# Side-chain swaps in a minibinder against an Actinomycetes ATPase

The target is an ATPase from Actinomycetes.

Target sequence: MKRYVLTGTPGSGKTAILRRLECDGHTVIEEAATDVIALRQAQGEPEPWTNPSFTEAITALQRRRQERAAALPGDVQFYDRSPVCTYALAVYLDHPVPDALSRELERIQAQRIYEEQVFFIQNLGSVTPTAARRITFEESLRFERIHREAYASFGYECVPITPGALPDRTAAIRKHLETN

Starting minibinder: MFKFDFDNDKKDFKSFLKWLNKEVKFSSSDDEKYKLFLLYKTFFELGGDSEDKDEILKIIKKYLK

Here is the predicted structure of the unmutated complex.
Amino acid sequence: MKRYVLTGTPGSGKTAILRRLECDGHTVIEEAATDVIALRQAQGEPEPWTNPSFTEAITALQRRRQERAAALPGDVQFYDRSPVCTYALAVYLDHPVPDALSRELERIQAQRIYEEQVFFIQNLGSVTPTAARRITFEESLRFERIHREAYASFGYECVPITPGALPDRTAAIRKHLETN
Amino acid sequence: MFKFDFDNDKKDFKSFLKWLNKEVKFSSSDDEKYKLFLLYKTFFELGGDSEDKDEILKIIKKYLK
């Protein structure tokens, strides 16, 4: 079983790529953070990312989904983000890294759960920042830097998927699978 | 071996709808019903008690707001 992580910046088209891969018959494991947010908001916690337990909950869901996916057929699975993204999120939010996340990061490295090559989905275009967007743009750059540094520090290699039409981006991913 | 596949989710969604229709009478889109199913599934995945209908109903009621 080969487990490939897809990650990238918000607005990169990652969701469309994952949906295309799923329509083509590939197994896709959904992003945990979005579902934790939705559940906690429904339970009466409007801003779950302010709670120090937030990244622990994401970690628990990521592990559960990965372990259940081990019973699924096929030789290849695609994961919408990973525990490394959850680590990057904890650093970005200035939250302590919970023990559960540290243990999960150790587990995925020791057991080689995810492939070393991580598909990094790049933005589809460039936007010149305005004065009104400068703080948001700087935070986006900070998150992206933390994100790339996290993958590198855990021994992963980010394989960029450059801007382009959806079929071309999907084909680039498939070509990489054929050469590895 | 435990196995997830599309037919299992389909069965789970149908069972969820039968239970939901008994507990709450409302008109909502199929898209909204599927979103409620995903909330229920996430609750279960995080170790929630699927027989705790008061907690599940709280989740549903807050989502519908």

All structures and binding outcomes here are computed predictions, not laboratory measurements.

## L46M + K62N

The variant L46M + K62N comes out far ahead of the starting design in the prediction and becomes the parent, the design on which further swaps are made. On binder helix 2, Leu46 rests against target Leu61, whereas Met46 reaches target Val36 and Leu39. On helix 3, Asn62 gives up lysine's contact with target Gly44 but adds a hydrogen bond to the backbone of target Ala42. Either swap could account for the gain.

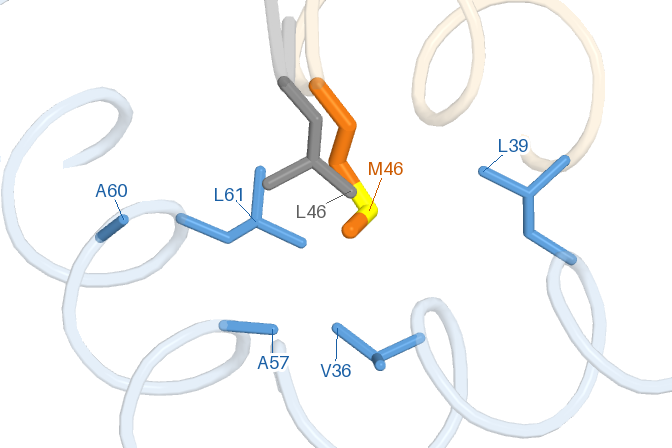
L46M beside target Val36, Leu39 and Leu61, with the old side chain gray, the new one orange and target residues blue. Each close-up shows one of several predicted models, with close polar atoms joined by dashes; the text counts only contacts that most of the models share.

## D5S + D7L + E55D + Y63R

D5S + D7L + E55D + Y63R is predicted to weaken binding greatly. The replaced residues only graze the target, yet binder Met46 and Ile59 both lose target Leu39, and the Asn62 hydrogen bond disappears. The damage may therefore be indirect.

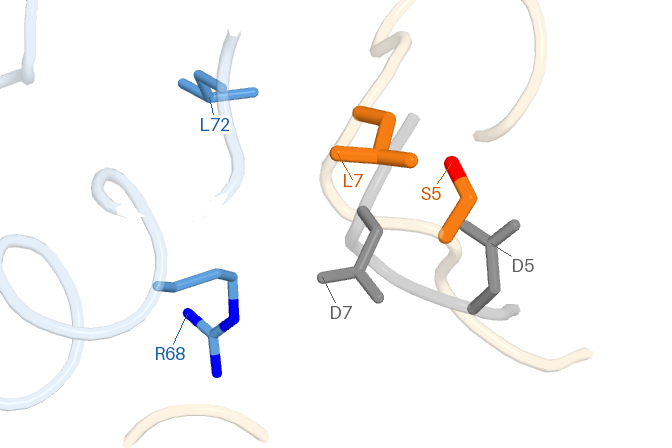
D7L and D5S with target Arg68 and Leu72.

## D5E + T42D

With D5E + T42D, the design is much less likely to bind, by the model. In the parent, Thr42 on helix 2 lies against target Asp35 and Leu39 and hydrogen-bonds to target Arg65. The variant cannot be placed reliably, so repulsion between the new Asp42 and target Asp35 is only a plausible explanation.

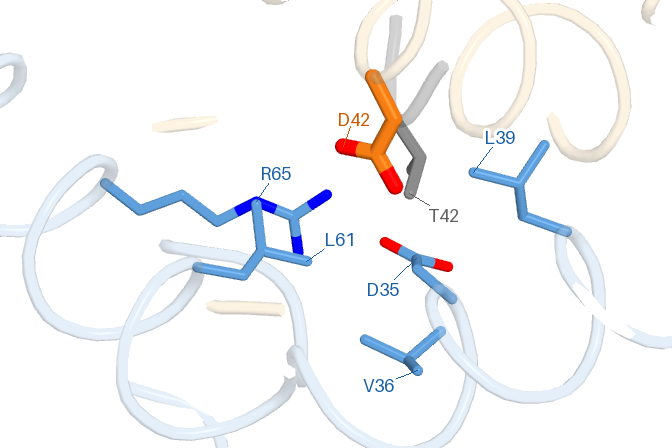
T42D overlaid on the parent's pose, near target Asp35, Leu39 and Arg65.

## D7E + T42N + I59V

D7E + T42N + I59V falls far behind in the prediction. Binder Asn42 keeps target Asp35 but loses Leu39 and Arg65, while the shorter Val59 trades target Leu39 for Ala42 in a shifted pose. Poorer burial of that hydrophobic leucine may contribute.

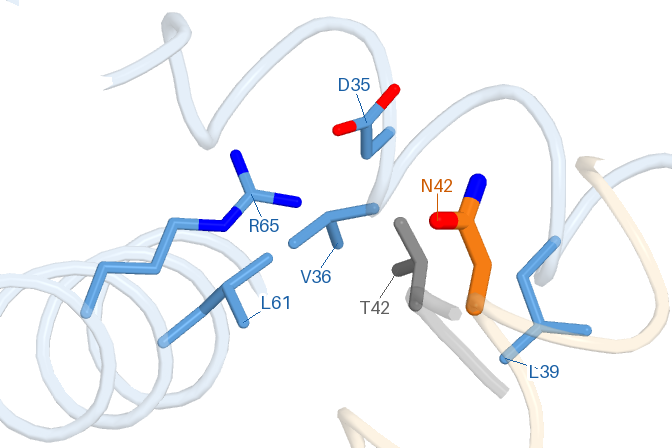
T42N with target Asp35, Leu39 and Arg65.

## L38Y + T42H

The pair L38Y + T42H is expected to hurt considerably. Binder His42 hydrogen-bonds to target Asp35 but lacks threonine's contacts with target Leu39 and Arg65, and Tyr38 finds no lasting partner. The new polar bond apparently does not make up for what is lost.

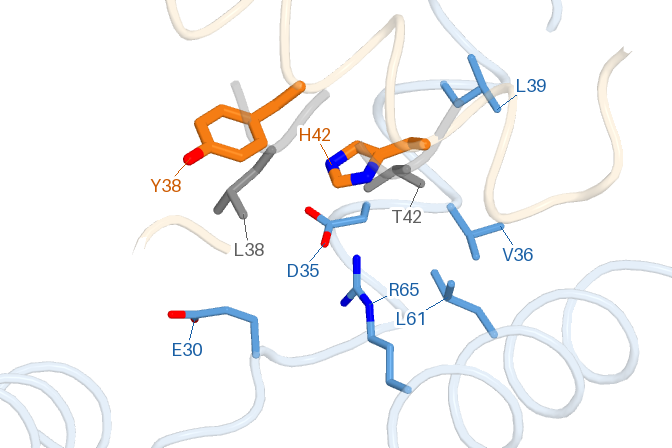
T42H and L38Y near target Glu30, Asp35 and Leu39.

## F6E + K41R + F44V + M46L

F6E + K41R + F44V + M46L is predicted to be beneficial and becomes the parent. The binder shifts, and its restored Leu46 returns to target Leu61. Loop residue Glu6 loses phenylalanine's contacts with target Arg68, Val44 makes no stable contact, and Arg41 sits near the like-charged target Arg65. These contacts do not explain the gain, although methionine is evidently dispensable at position 46.

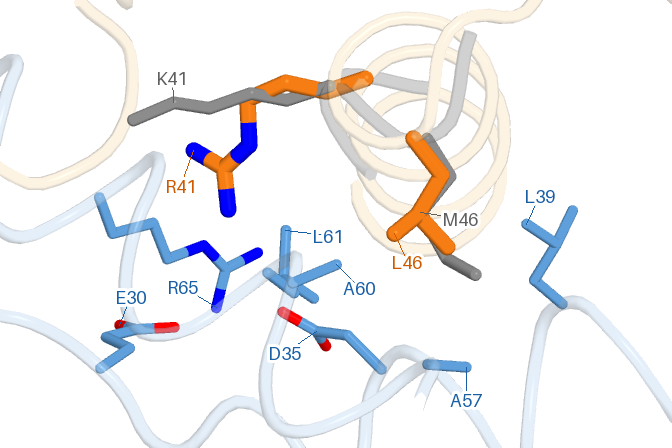
M46L and K41R with target Leu39, Leu61 and Arg65.

## F4S + L39D

The model rates F4S + L39D as strongly deleterious. Binder Ser4 loses phenylalanine's packing against target Arg68 and Leu72. On helix 2, binder Leu39 covers target Ala38, Leu39 and Ala42, but aspartate reaches only the leucine. A carboxylate probably suits this nonpolar patch poorly.

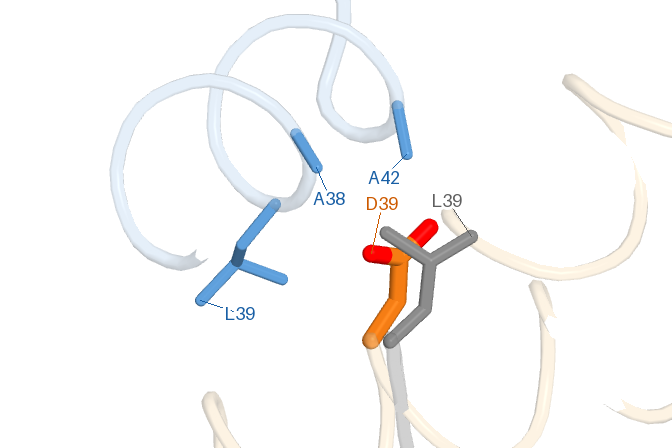
Binder swap L39D facing target Ala38, Leu39 and Ala42.

## T42N + E45W

T42N + E45W comes out far behind in the prediction, and no dependable bound arrangement emerges. The parent's Glu45, on helix 2, lies against target Leu61 and forms a salt bridge with target Arg65. Bulky, neutral tryptophan cannot supply that charge pairing, though losing Thr42 may matter as much.

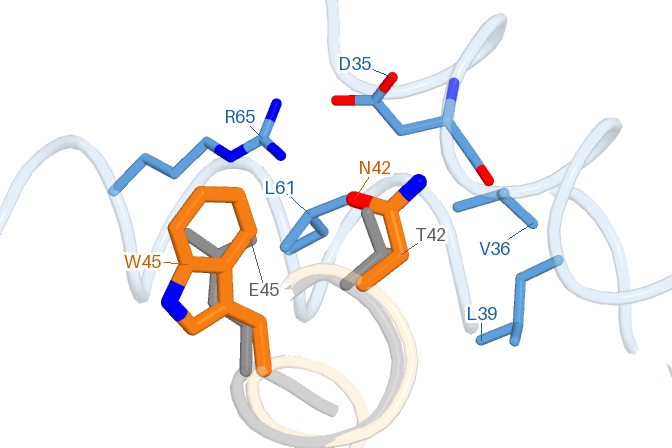
E45W and T42N overlaid on the parent's pose, near target Asp35, Leu61 and Arg65.

## R41Y + I59L

Weaker binding is predicted for R41Y + I59L. Binder Tyr41 removes a positive charge near target Arg65 and hydrogen-bonds to target Arg68, while Leu59 adds contact with target Ala42. However, the binder moves, and its Leu39 and Glu45 lose packing against target Ala38 and Arg65, respectively, which may outweigh those gains.

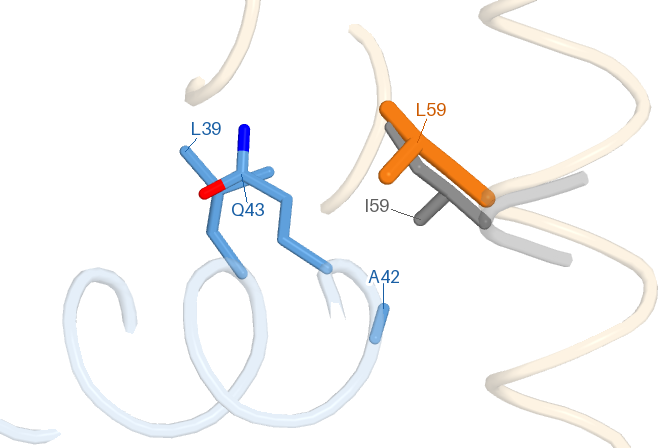
I59L with target Leu39, Ala42 and Gln43.

## F4E + L39M + T42Y + N62W

F4E + L39M + T42Y + N62W makes binding far less likely, by the model. The variant's placement is too uncertain to assign contacts. Large aromatic rings may fit poorly where Thr42 meets target Asp35 and Leu39 and where Asn62 bonds to target Ala42.

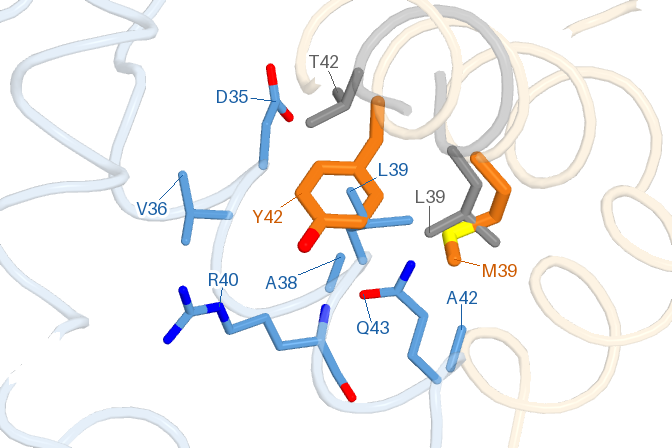
T42Y and L39M overlaid on the parent's pose, near target Asp35, Leu39 and Ala42.

## E6N + F43S

E6N + F43S is expected to hurt. Binder position 6 has no stable partner before or after, and Ser43 on helix 2 still touches target Leu39. Serine offers much less nonpolar surface than phenylalanine, a likely cost despite new salt bridges from binder Lys3 and Asp5.

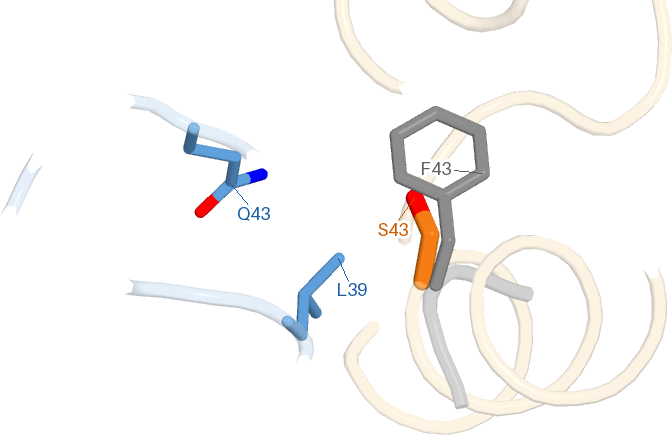
F43S beside target Leu39 and Gln43.

## D7N + L39I

D7N + L39I is predicted to strengthen binding and is carried forward as the parent. Binder Ile39 keeps leucine's hold on target Ala38, Leu39 and Ala42, and loop position 7, previously free, now meets target Arg68. As the pose shifts, binder Glu6 gains a salt bridge to target Arg64, although Ile59 loses target Leu39. Closer engagement of the loop may explain the benefit.

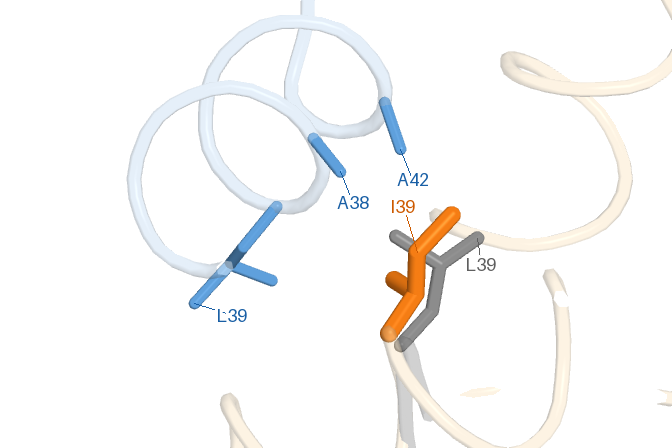
Binder swap L39I facing target Ala38, Leu39 and Ala42.

## E6V + F43D + N62E + Y63F

A large loss of binding is predicted for E6V + F43D + N62E + Y63F. Binder Val6 forfeits salt bridges to target Arg64 and Arg68, Asp43 puts a charge against target Leu39, and Glu62 lacks the hydrogen bond to target Ala42. Each could contribute, while position 63 remains marginal to the interface.

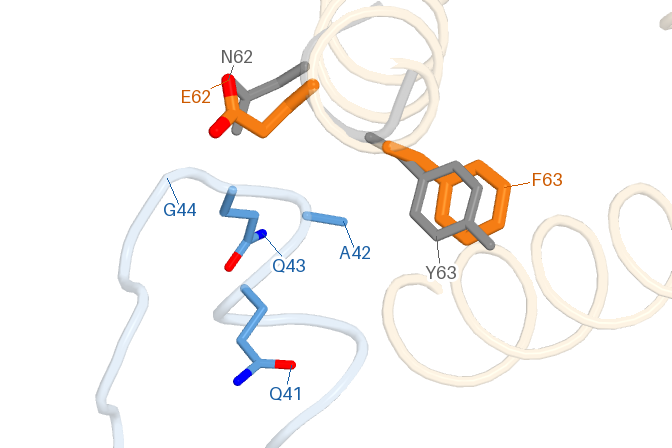
N62E and Y63F near target Ala42 and Gly44.

## F4Y + D12N + S27K

F4Y + D12N + S27K comes out ahead in the prediction and becomes the parent. Binder positions 4 and 27 lie in loops and position 12 in helix 1. None touches the target consistently before or after, so the contacts leave the gain unexplained.

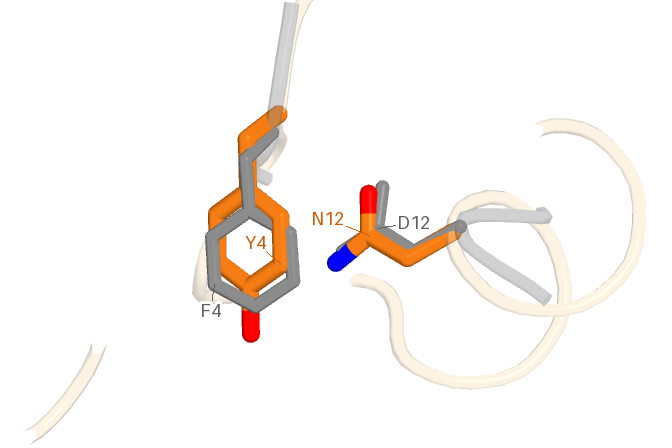
F4Y and D12N, with no target residue close enough to draw.

## R41E + L46V

R41E + L46V is predicted to be deleterious. In this parent, Arg41 forms salt bridges with target Glu30 and Asp35, which glutamate cannot retain. Binder Leu46 sits against target Ala60 and Leu61, whereas the shorter valine only brushes target Leu39 and Leu61. Both charge and reach may matter.

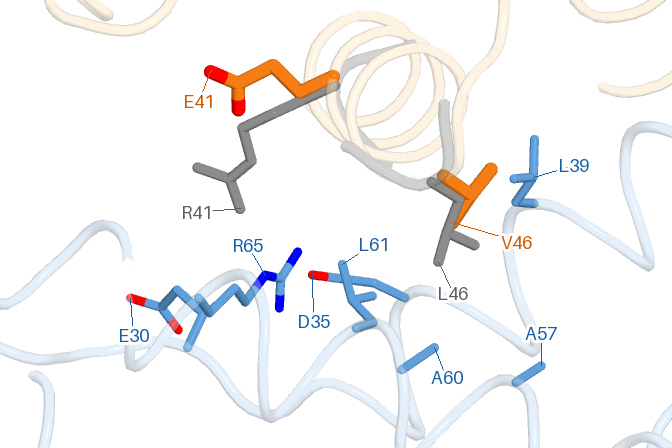
L46V and R41E with target Glu30, Asp35, Ala60 and Leu61.

## E6P + S28L

The prediction for E6P + S28L is about neutral, and the parent is retained. Binder Pro6 loses the salt bridges to target Arg64 and Arg68, while loop position 28 stays out of the interface. Those bridges therefore seem dispensable, unless Leu28 compensates indirectly.

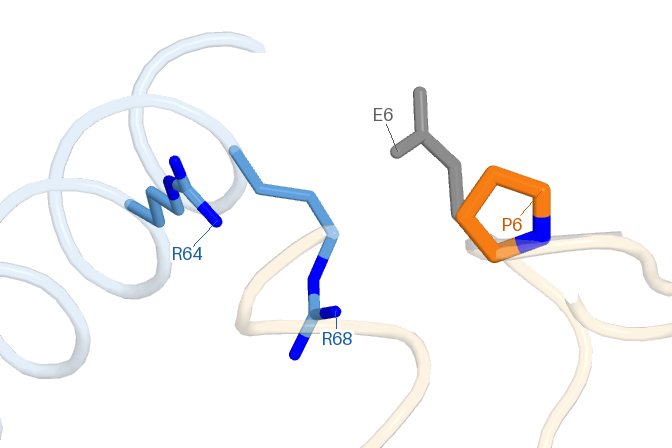
E6P beside target Arg64 and Arg68.

## N7D + T42S + E45M

N7D + T42S + E45M is expected to hurt severely. Binder Met45 still lies against target Leu61 and Arg65 but cannot form glutamate's salt bridges to target Arg65 and Arg68. Binder Ser42 and Arg41 both lose target Asp35, while position 7 stays peripheral. Packing alone may be insufficient at position 45, though that swap is not isolated.

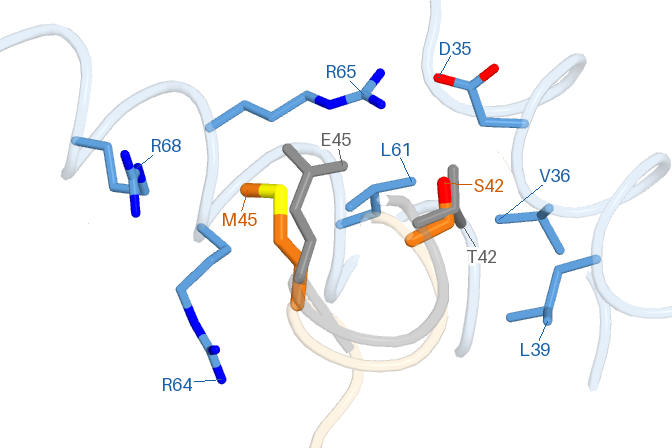
E45M and T42S with target Asp35, Leu61, Arg65 and Arg68.

## E6D + E45R

By the model, E6D + E45R is far less likely to bind. Binder Asp6 keeps a salt bridge to target Arg64, but Arg45 puts a positive charge beside target Arg65 and Arg68, and Arg41 loses its bridge to target Asp35. Turning attraction into repulsion at position 45 is the likeliest cause.

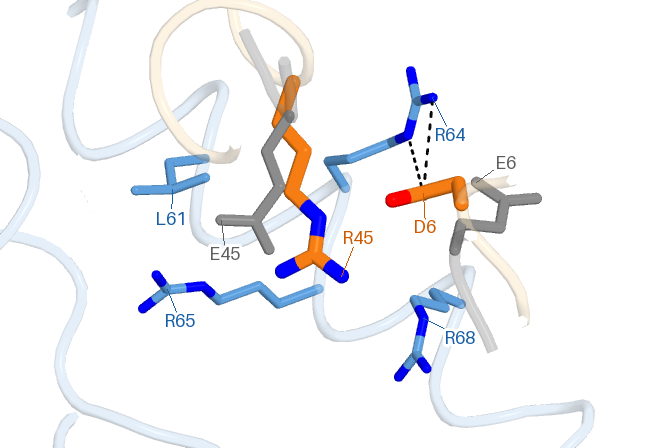
E45R and E6D near target Arg64, Arg65 and Arg68.

## The resulting design and what the predictions favor

The best design is the parent established by F4Y + D12N + S27K, which also carries F6E + D7N + L39I + K41R + F44V + K62N. It comes out far ahead of the start in the prediction, with a confidently modelled interface.

Final sequence: MFKYDENNDKKNFKSFLKWLNKEVKFKSSDDEKYKLFLIYRTFVELGGDSEDKDEILKIIKNYLK

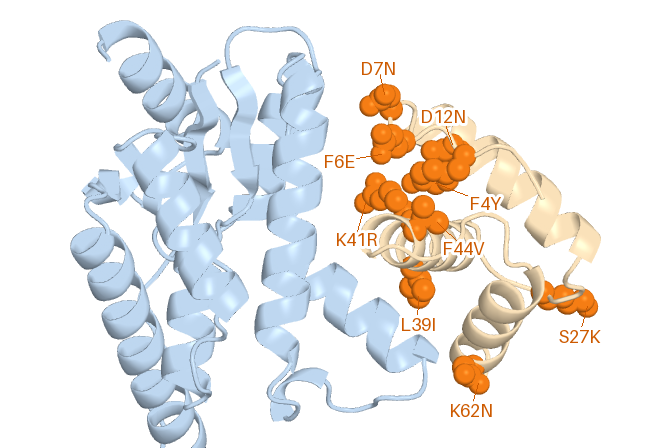
The whole final complex, with the target pale blue, the binder pale orange and side chains that differ from the start as orange spheres.

Every variant combines swaps, so preferences at single positions are inferences. The predictions favor an interface carried by binder helix 2, with hydrophobic side chains on the target's nonpolar patches: Ile39 or leucine over target Ala38, Leu39 and Ala42, Phe43 against target Leu39, and Leu46 reaching target Ala60 and Leu61. Methionine is also accommodated at position 46. On helix 3, they favor Ile59 against target Gln43 and Asn62 as a hydrogen-bond donor to the backbone of target Ala42.

They also favor complementary charges, with binder Glu45 facing target Arg65 and Arg68 and binder Arg41 facing target Glu30 and Asp35. The compact Thr42 appears especially well suited to its site against target Asp35 and Leu39. Every variant replacing it or Glu45 falls far behind, whereas the salt bridges from binder Glu6 appear optional. Other binder changes the predictions disfavor are acids at positions 39, 41, 43 or 62 and smaller side chains at 43 or 46.